The site on this MD-2-related lipid-recognition domain-containing protein from Drosophilinae posed a mixed chemical problem. Leucines, phenylalanines and prolines offered greasy surface to bury, but among them lay charged side chains and backbone groups that would need partners if shielded from water. The binder was a 113-residue nanobody. None of these designs was made or assayed, and both their structures and their binding effects were computed.

Target sequence: MWLQLGLWMLLNEATHARLLKFTNVKCLELPTNGGFCRYDYCRLKVVRRNHVELSLKVTLLELPVTNLTTRLQCFQRRDGYRPFLYNILFDFCKLMGARKYQLSFERFVFDTIRQHSNFNHTCPWTENYMMVDKFALDINKMNMPVPPGVYRLDFTFYAYGIARSLTQVYFEKLD

Starting nanobody: QVQLQESGGGLVQAGGSLRLSCAASGNTYALFLVGWYRQAPGKEREFVAAIIGSDITDYADSVKGRFTISRDNAKNTVYLQMNSLKPEDTAVYYCASGGRRYWGQGTQVTVSS

Modelled complex:
């Protein structure tokens, strides 16, 4: 009985050691979108305990896209979501096309998404969609460069200098 | 608010070595993502090396194999070990953190021939 209790405690300590998972997602067409794009779907799916998959798809209604800029902004939850560490404006076309894109927060974020997306070519973007499919965070494969806590990442997409869409991704990190 | 301070610059002969340090005050997680950049007189600031977390690193082609970036969590410090220095490595070296949001004031490295 005592050996089984000791084993249970050790197993529980191992299962609480580290965690990185999605907790919510919100996808918003911005007022200035002007019919440039729409979200087809935007959801999380709990596949199993502590394994949550993100799937989203955006249809692009004006093609080809040759000018795409992204603001990536991080918020930490305290007495509300407060700006935290990262507020980065970058050229999405350059990031997608550049072998030589320097190591950076935006490169780190999109390198982790890339294998679950069609983000594998640069502009001109000629596909009529941008998609992430069944992407799950895994702390053993990636170490988000933030302390333990509850976070939101805001992805604001600008095409031709106009804010078109906002994807808000919520996640939790325990270690 | 984060403040960054570089140290370890100086004058060294070609073929020599220096170790630069980047220390942060304020938010200690500011050093979780750190890049080193350099600017020679009359030239644009250029990327040298970066580290994310414990072991994800990247280097400019011009320094690869000669420079090593590392992190000491106990000291909350990021290092740039610069070996086999060349006169063309002469520049002011800056550390940057927080996705290039925070910059130090720089440390001069001069490599004489």
């Amino acid at each position: 009985m005592w050996l089984q209790l000791g084993l249970w405690m050790l197993l529980n300590e191992a299962t609480h050691a580290r965690l990185l998972k999605f907790t919510n997602v919100k996808c918003l067409e911005l007022p200035t979108n002007g019919g440039f794009c729409r979200y087809d779907y935007c959801r999380l799916k709990v596949v199993r305990r502590n394994h949550v998959e993100l799937s989203l798809k955006v249809t692009l209604l004006e093609l080809p896209v040759t000018n795409l800029t992204t603001r990536l902004q991080c918020f930490q939850r305290r007495d509300g979501y407060r700006p935290f560490l990262y507020n980065i404006l970058f050229d999405f076309c350059k990031l997608m096309g550049a072998r030589k894109y320097q190591l950076s927060f935006e490169r780190f974020v999109f390198d982790t998404i890339r294998q679950h997306s069609n983000f594998n070519h640069t502009c001109p973007w000629t596909e009529n969609y941008m998609m992430v499919d069944k992407f799950a965070l895994d702390i053993n494969k990636m170490n988000m460069p933030v302390p333990p806590g509850v976070y939101r990442l805001d992805f604001t997409f600008y095409a031709y200098g106009i804010a078109r869409s906002l994807t808000q991704v919520y996640f939790e990190k325990l270690d | 608010q984060v403040q960054l301070q570089e140290s370890g610059g100086g004058l060294v002969q070609a073929g020599g070595s220096l170790r630069l340090s980047c220390a942060a005050s304020g938010n200690t997680y500011a050093l979780f993502l750190v890049g080193w950049y350099r600017q020679a007189p009359g030239k644009e600031r250029e990327f040298v090396a970066a580290i994310i977390g414990s072991d994800i690193t990247d280097y400019a082609d011009s320094v690869k194999g000669r420079f090593t970036i590392s992190r000491d969590n106990a000291k909350n410090t990021v290092y740039l070990q610069m070996n086999s220095l060349k006169p063309e490595d002469t520049a002011v070296y800056y550390c940057a953190s927080g996705g290039r949001r925070y910059w130090g004031q720089g440390t001069q490295v001069t490599v004489s021939s």

Numbering ran sequentially along each chain, without an antibody scheme. At the start, the binder's CDR1 lay against target F105 and the P145–P147 loop, CDR2 gathered around target L103, and R100 in CDR3 paired with target E106.

## Candidate 1: positions 98 and 99

As a result of G to R at position 98 and G to A at position 99, predicted affinity was lost. These CDR3 glycines had only grazed target L85, Y86 and I88. The variant had no reliable pose, so contacts could not explain the loss, though a long, charged arginine may have suited this hydrophobic patch poorly.

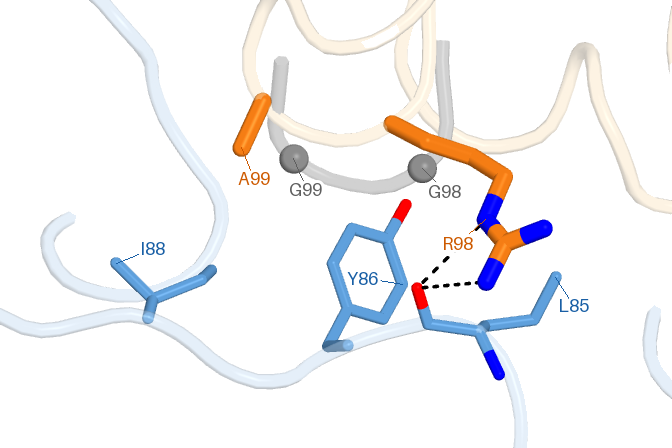
The mutations at binder positions 98 and 99 near target L85, Y86 and I88, with old side chains gray, new ones orange and target residues blue. Each close-up shows one of several predicted models, with close polar atoms joined by dashes; only those that persist from model to model count as bonds in the text.

## Candidate 2: positions 29 and 33

Introducing Y to H at position 29 and L to R at position 33 gave looser predicted binding. In CDR1, Y29 had rested on target V146 and P147, and L33 on target F105. The variant could not be placed with confidence. Both mutations brought more polar groups to nonpolar partners, a plausible cost.

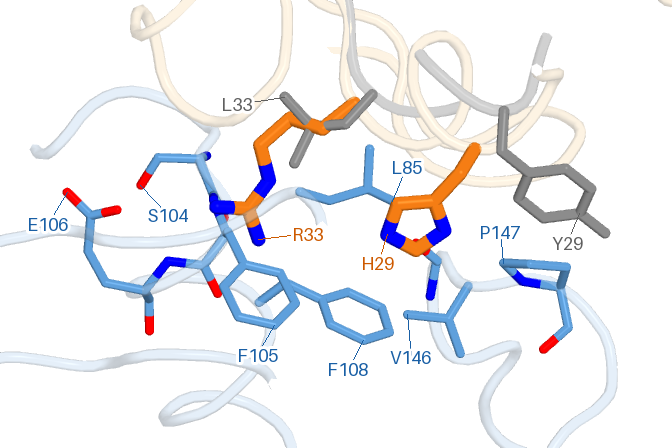
Binder H29 and R33, laid onto the earlier pose, with target residues including F105, V146 and P147.

## Candidate 3: positions 52 and 99

The modelled interaction benefited from I to M at position 52 and G to N at position 99. In CDR2, M52 kept the isoleucine's contacts with target L103 and F108. Where glycine had hardly reached the target, N99 packed against I88 and S104 and hydrogen-bonded to E106 and the F105 backbone.

Elsewhere, binder L33 moved from target F105 to L103, F47 left target Q102, and D58 lost its hydrogen bond to the target's L103 backbone. The new amide bonds were the likeliest source of the gain, although neither mutation was tried alone. This became the best design so far.

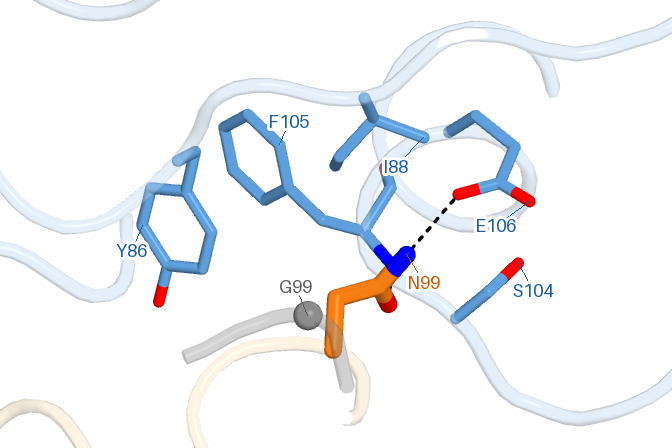
G to N at binder position 99, with target Y86, I88, S104, F105 and E106.

## Candidate 4: positions 28 and 100

With T to P at position 28 and R to G at position 100, computed affinity fell. Position 28 in CDR1 had no lasting contact either way, and binder R100, which by now only brushed target Q102, gave way to a glycine with none. The contacts explained little, but proline and glycine might have altered the loops' shapes.

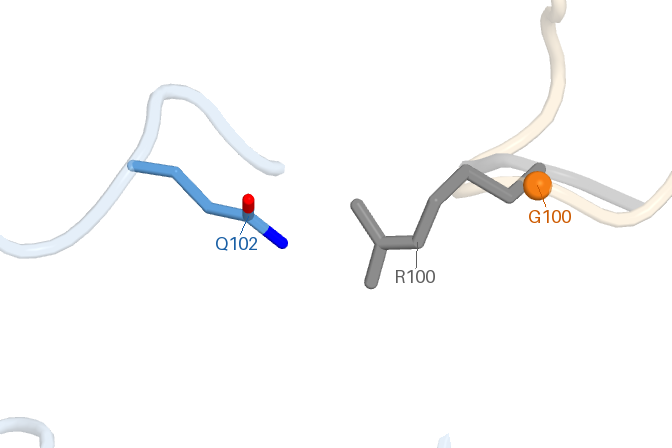
R to G at binder position 100, beside target Q102.

## Candidate 5: positions 29 and 33

Y to G at position 29 and L to V at position 33 loosened predicted binding. V33 kept the leucine's contacts with target L103 and S104, but G29 gave up target V146 and P147 and merely skimmed L85, Y86 and P145. The pose shifted, bringing binder F32 onto target F105 and binder R100 into a hydrogen bond with Q102. These additions apparently did not replace the missing ring.

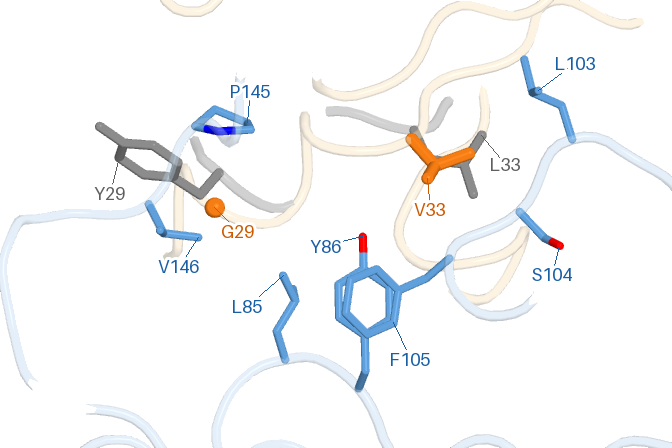
The mutations to binder G29 and V33, with target residues including L85, L103, S104 and V146.

## Candidate 6: positions 29 and 50

The predicted interaction suffered badly with Y to I at position 29 and A to S at position 50. No dependable pose remained. Isoleucine lacked the flat face that tyrosine had offered target V146 and P147, while serine put a hydroxyl where CDR2's A50 had touched target L103. Either could have been responsible.

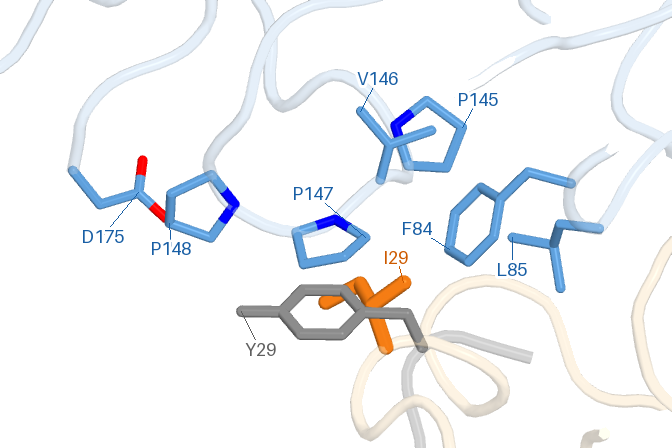
Y to I at binder position 29, with target residues including P145, V146, P147 and P148.

## Candidate 7: positions 33 and 101

As a result of L to E at position 33 and R to H at position 101, modelled affinity declined. E33 lay against target Y86 instead of L103 and S104, and H101 in CDR3 lost the arginine's hydrogen bond to the target's L85 backbone. Binder Y37 and F47 regained target Q102, and M52 reached S104. The lost bond and a carboxylate in greasy surroundings probably outweighed those contacts.

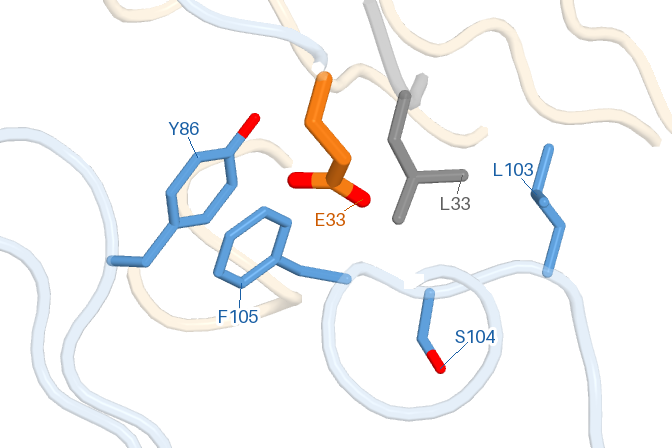
L to E at binder position 33, with target Y86, L103, S104 and F105.

## Candidate 8: positions 58 and 59

Introducing D to F at position 58 and Y to F at position 59 gave much looser predicted binding, with no trustworthy pose. In CDR2, D58 had packed on target L103, while Y59 had no stable contact. The aspartate lay near target K100 and R107, so its charge may have mattered more than extra hydrophobic surface.

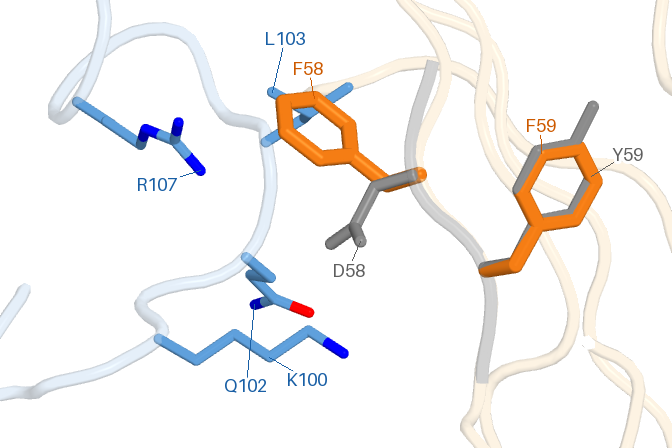
Binder F58 and F59, laid onto the earlier pose, with target K100, Q102, L103 and R107.

## Candidate 9: positions 58 and 59

The computed interaction suffered heavily with D to G at position 58 and Y to I at position 59. Again the pose was uncertain. Both a large and a minimal replacement for the aspartate beside target L103 had now fared poorly, consistent with a need for its charge, although position 59 changed each time.

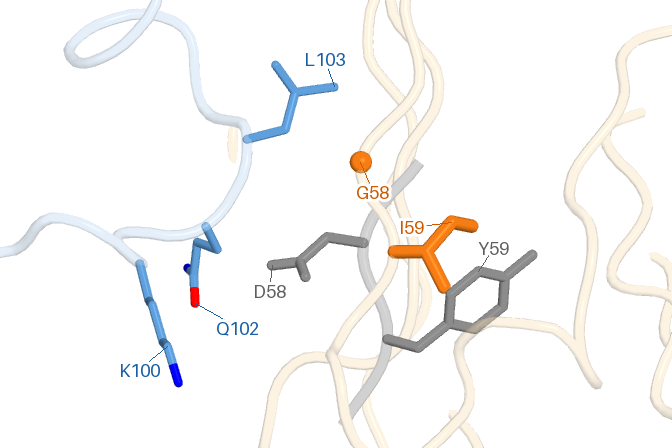
The mutations to binder G58 and I59, near target K100, Q102 and L103.

## Candidate 10: positions 32 and 59

With F to V at position 32 and Y to L at position 59, predicted affinity dropped. V32 in CDR1 kept target P145 and added M144, while L59 stayed off the interface. As the pose shifted, binder M52 reached target F105, I56 traded L103 for F108, D58 paired with R107, and N99 left S104. The smaller valine may have seated the loop differently.

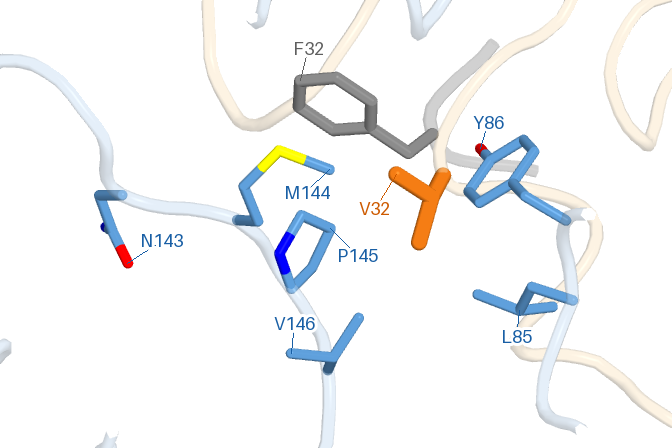
F to V at binder position 32, with target residues including M144, P145 and V146.

## Candidate 11: positions 30 and 99

A to V at position 30 and N to S at position 99 left predicted binding about steady. V30 in CDR1 packed on target L85, which alanine had only grazed. S99 exchanged the asparagine's hydrogen bonds for one to the target's L85 backbone and lay against Y86 and I88. Binder Y29 gained hydrogen bonds to target K173 and the V146 backbone, and F32 reached N143, while M52 left L103. Gains and losses seemed to cancel, and neither mutation was kept.

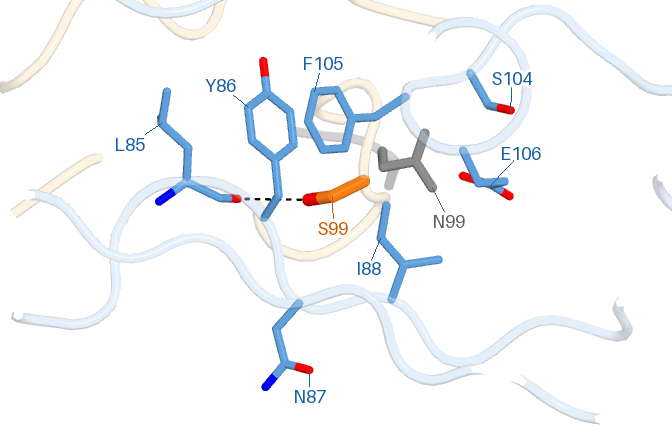
N to S at binder position 99, with target residues including L85, Y86, I88 and E106.

## Candidate 12: positions 30 and 50

The modelled interaction suffered severely with A to I at position 30 and A to Q at position 50, and no reliable pose emerged. The alanines had sat by target L85 and L103 respectively. Since valine had seemed tolerable at position 30, suspicion fell more on position 50, where both replacements were larger and more polar than alanine.

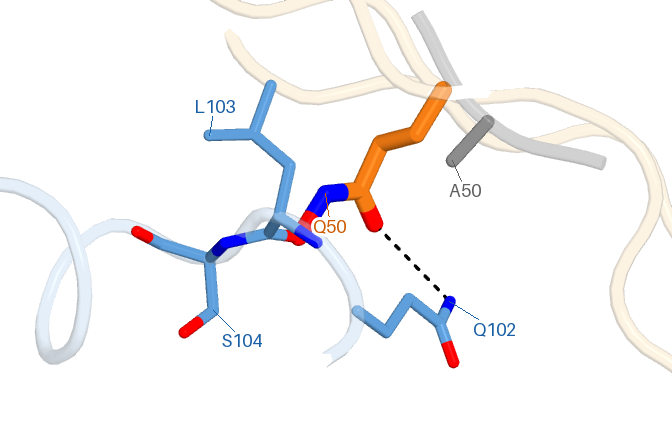
A to Q at binder position 50, with target Q102, L103 and S104.

## Candidate 13: positions 32 and 98

As a result of F to W at position 32 and G to A at position 98, predicted affinity rose greatly. W32 kept target P145 and extended to F105 and F108, its broad indole plausibly bridging the loop and the helix. A98 set a methyl against target Y86, where glycine had only brushed L85, and binder N27 gained target L85. The credit could not be divided, and both mutations entered the best design so far.

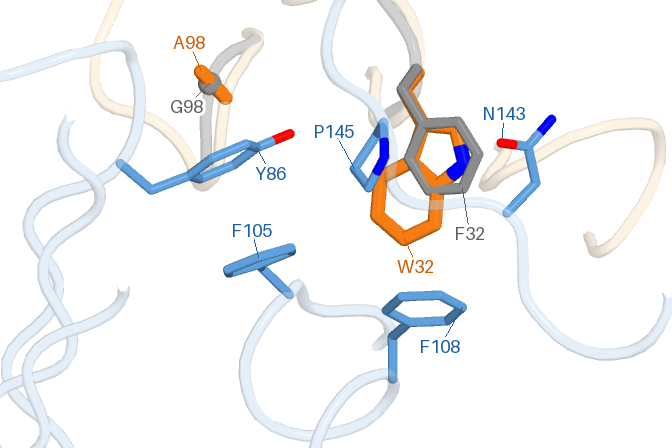
The mutations to binder W32 and A98, with target Y86, F105, F108, N143 and P145.

## Candidate 14: positions 56 and 100

Introducing I to M at position 56 and R to N at position 100 gave tighter predicted binding. M56 in CDR2 packed on target L103 as isoleucine had, binder N100 lost the arginine's faint touch on target Q102, and W32 slipped off target F105. These contacts did not account for the gain. Both mutations were carried forward.

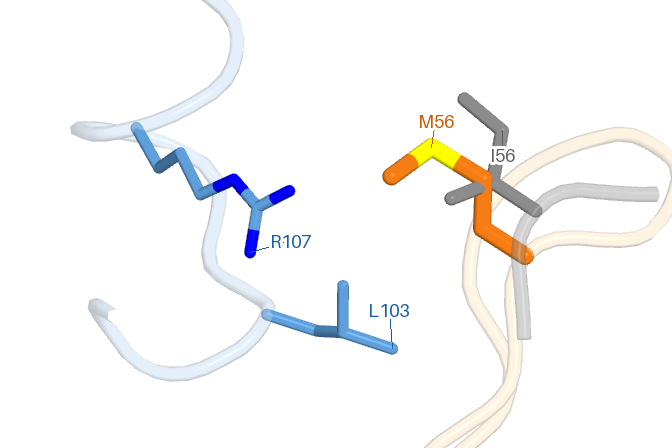
I to M at binder position 56, with target L103 and R107.

## Candidate 15: positions 27 and 32

The predicted interaction suffered greatly with N to Y at position 27 and W to V at position 32. Y27 in CDR1 kept target F84 and added L85, but V32 lost F108 and only skimmed P145 and V146. Binder Y29 left target P145 and V146, and D58 lost its salt bridge to target K100, although M52 reached P145 and M56 reached F108. As in candidate 10, valine seemed too small to stand in for an aromatic ring.

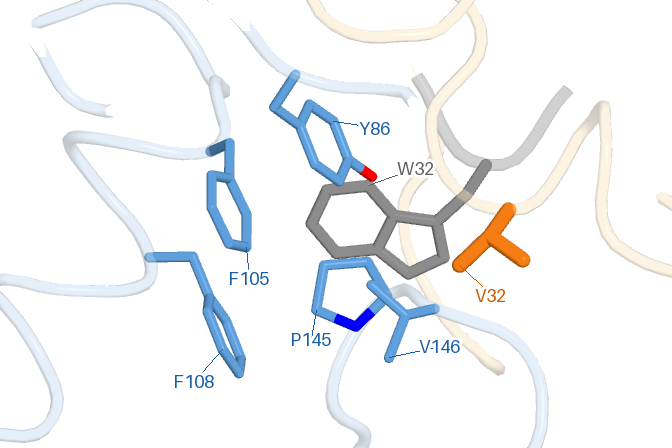
W to V at binder position 32, with target Y86, F105, F108, P145 and V146.

## What the predictions favored

Candidate 14 was the best design overall, with a confidently modelled interface and far better predicted binding than the start. It carried the mutations to W32, M52, M56, A98, N99 and N100.

Final nanobody: QVQLQESGGGLVQAGGSLRLSCAASGNTYALWLVGWYRQAPGKEREFVAAIMGSDMTDYADSVKGRFTISRDNAKNTVYLQMNSLKPEDTAVYYCASANNRYWGQGTQVTVSS

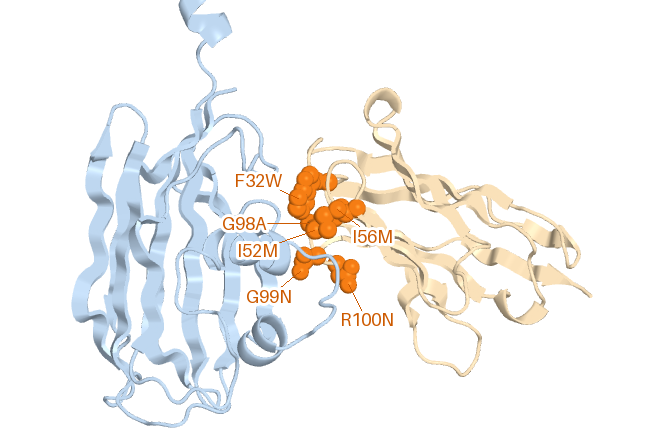
The final complex, with the target pale blue, the binder pale orange and side chains that differ from the start as orange spheres.

Because mutations always came in pairs, the preferences at single positions remained inferences. The predictions favored aromatic rings in CDR1, with Y29 over target P145–P147 and W32 between target P145 and F108. Around target L103 they favored nonpolar side chains, namely L33, a small A50 and methionines at 52 and 56, alongside an acidic D58 that paired with target K100. In CDR3 they favored a small A98 against target Y86, a compact hydrogen-bonding residue at 99, where asparagine reached target E106 and the F105 backbone, and R101 bonded to the target's L85 backbone.

They disfavored designs that shrank or replaced those rings with smaller groups, put charge at binder positions 33 or 98, placed a polar side chain at 50, or removed the acid at 58.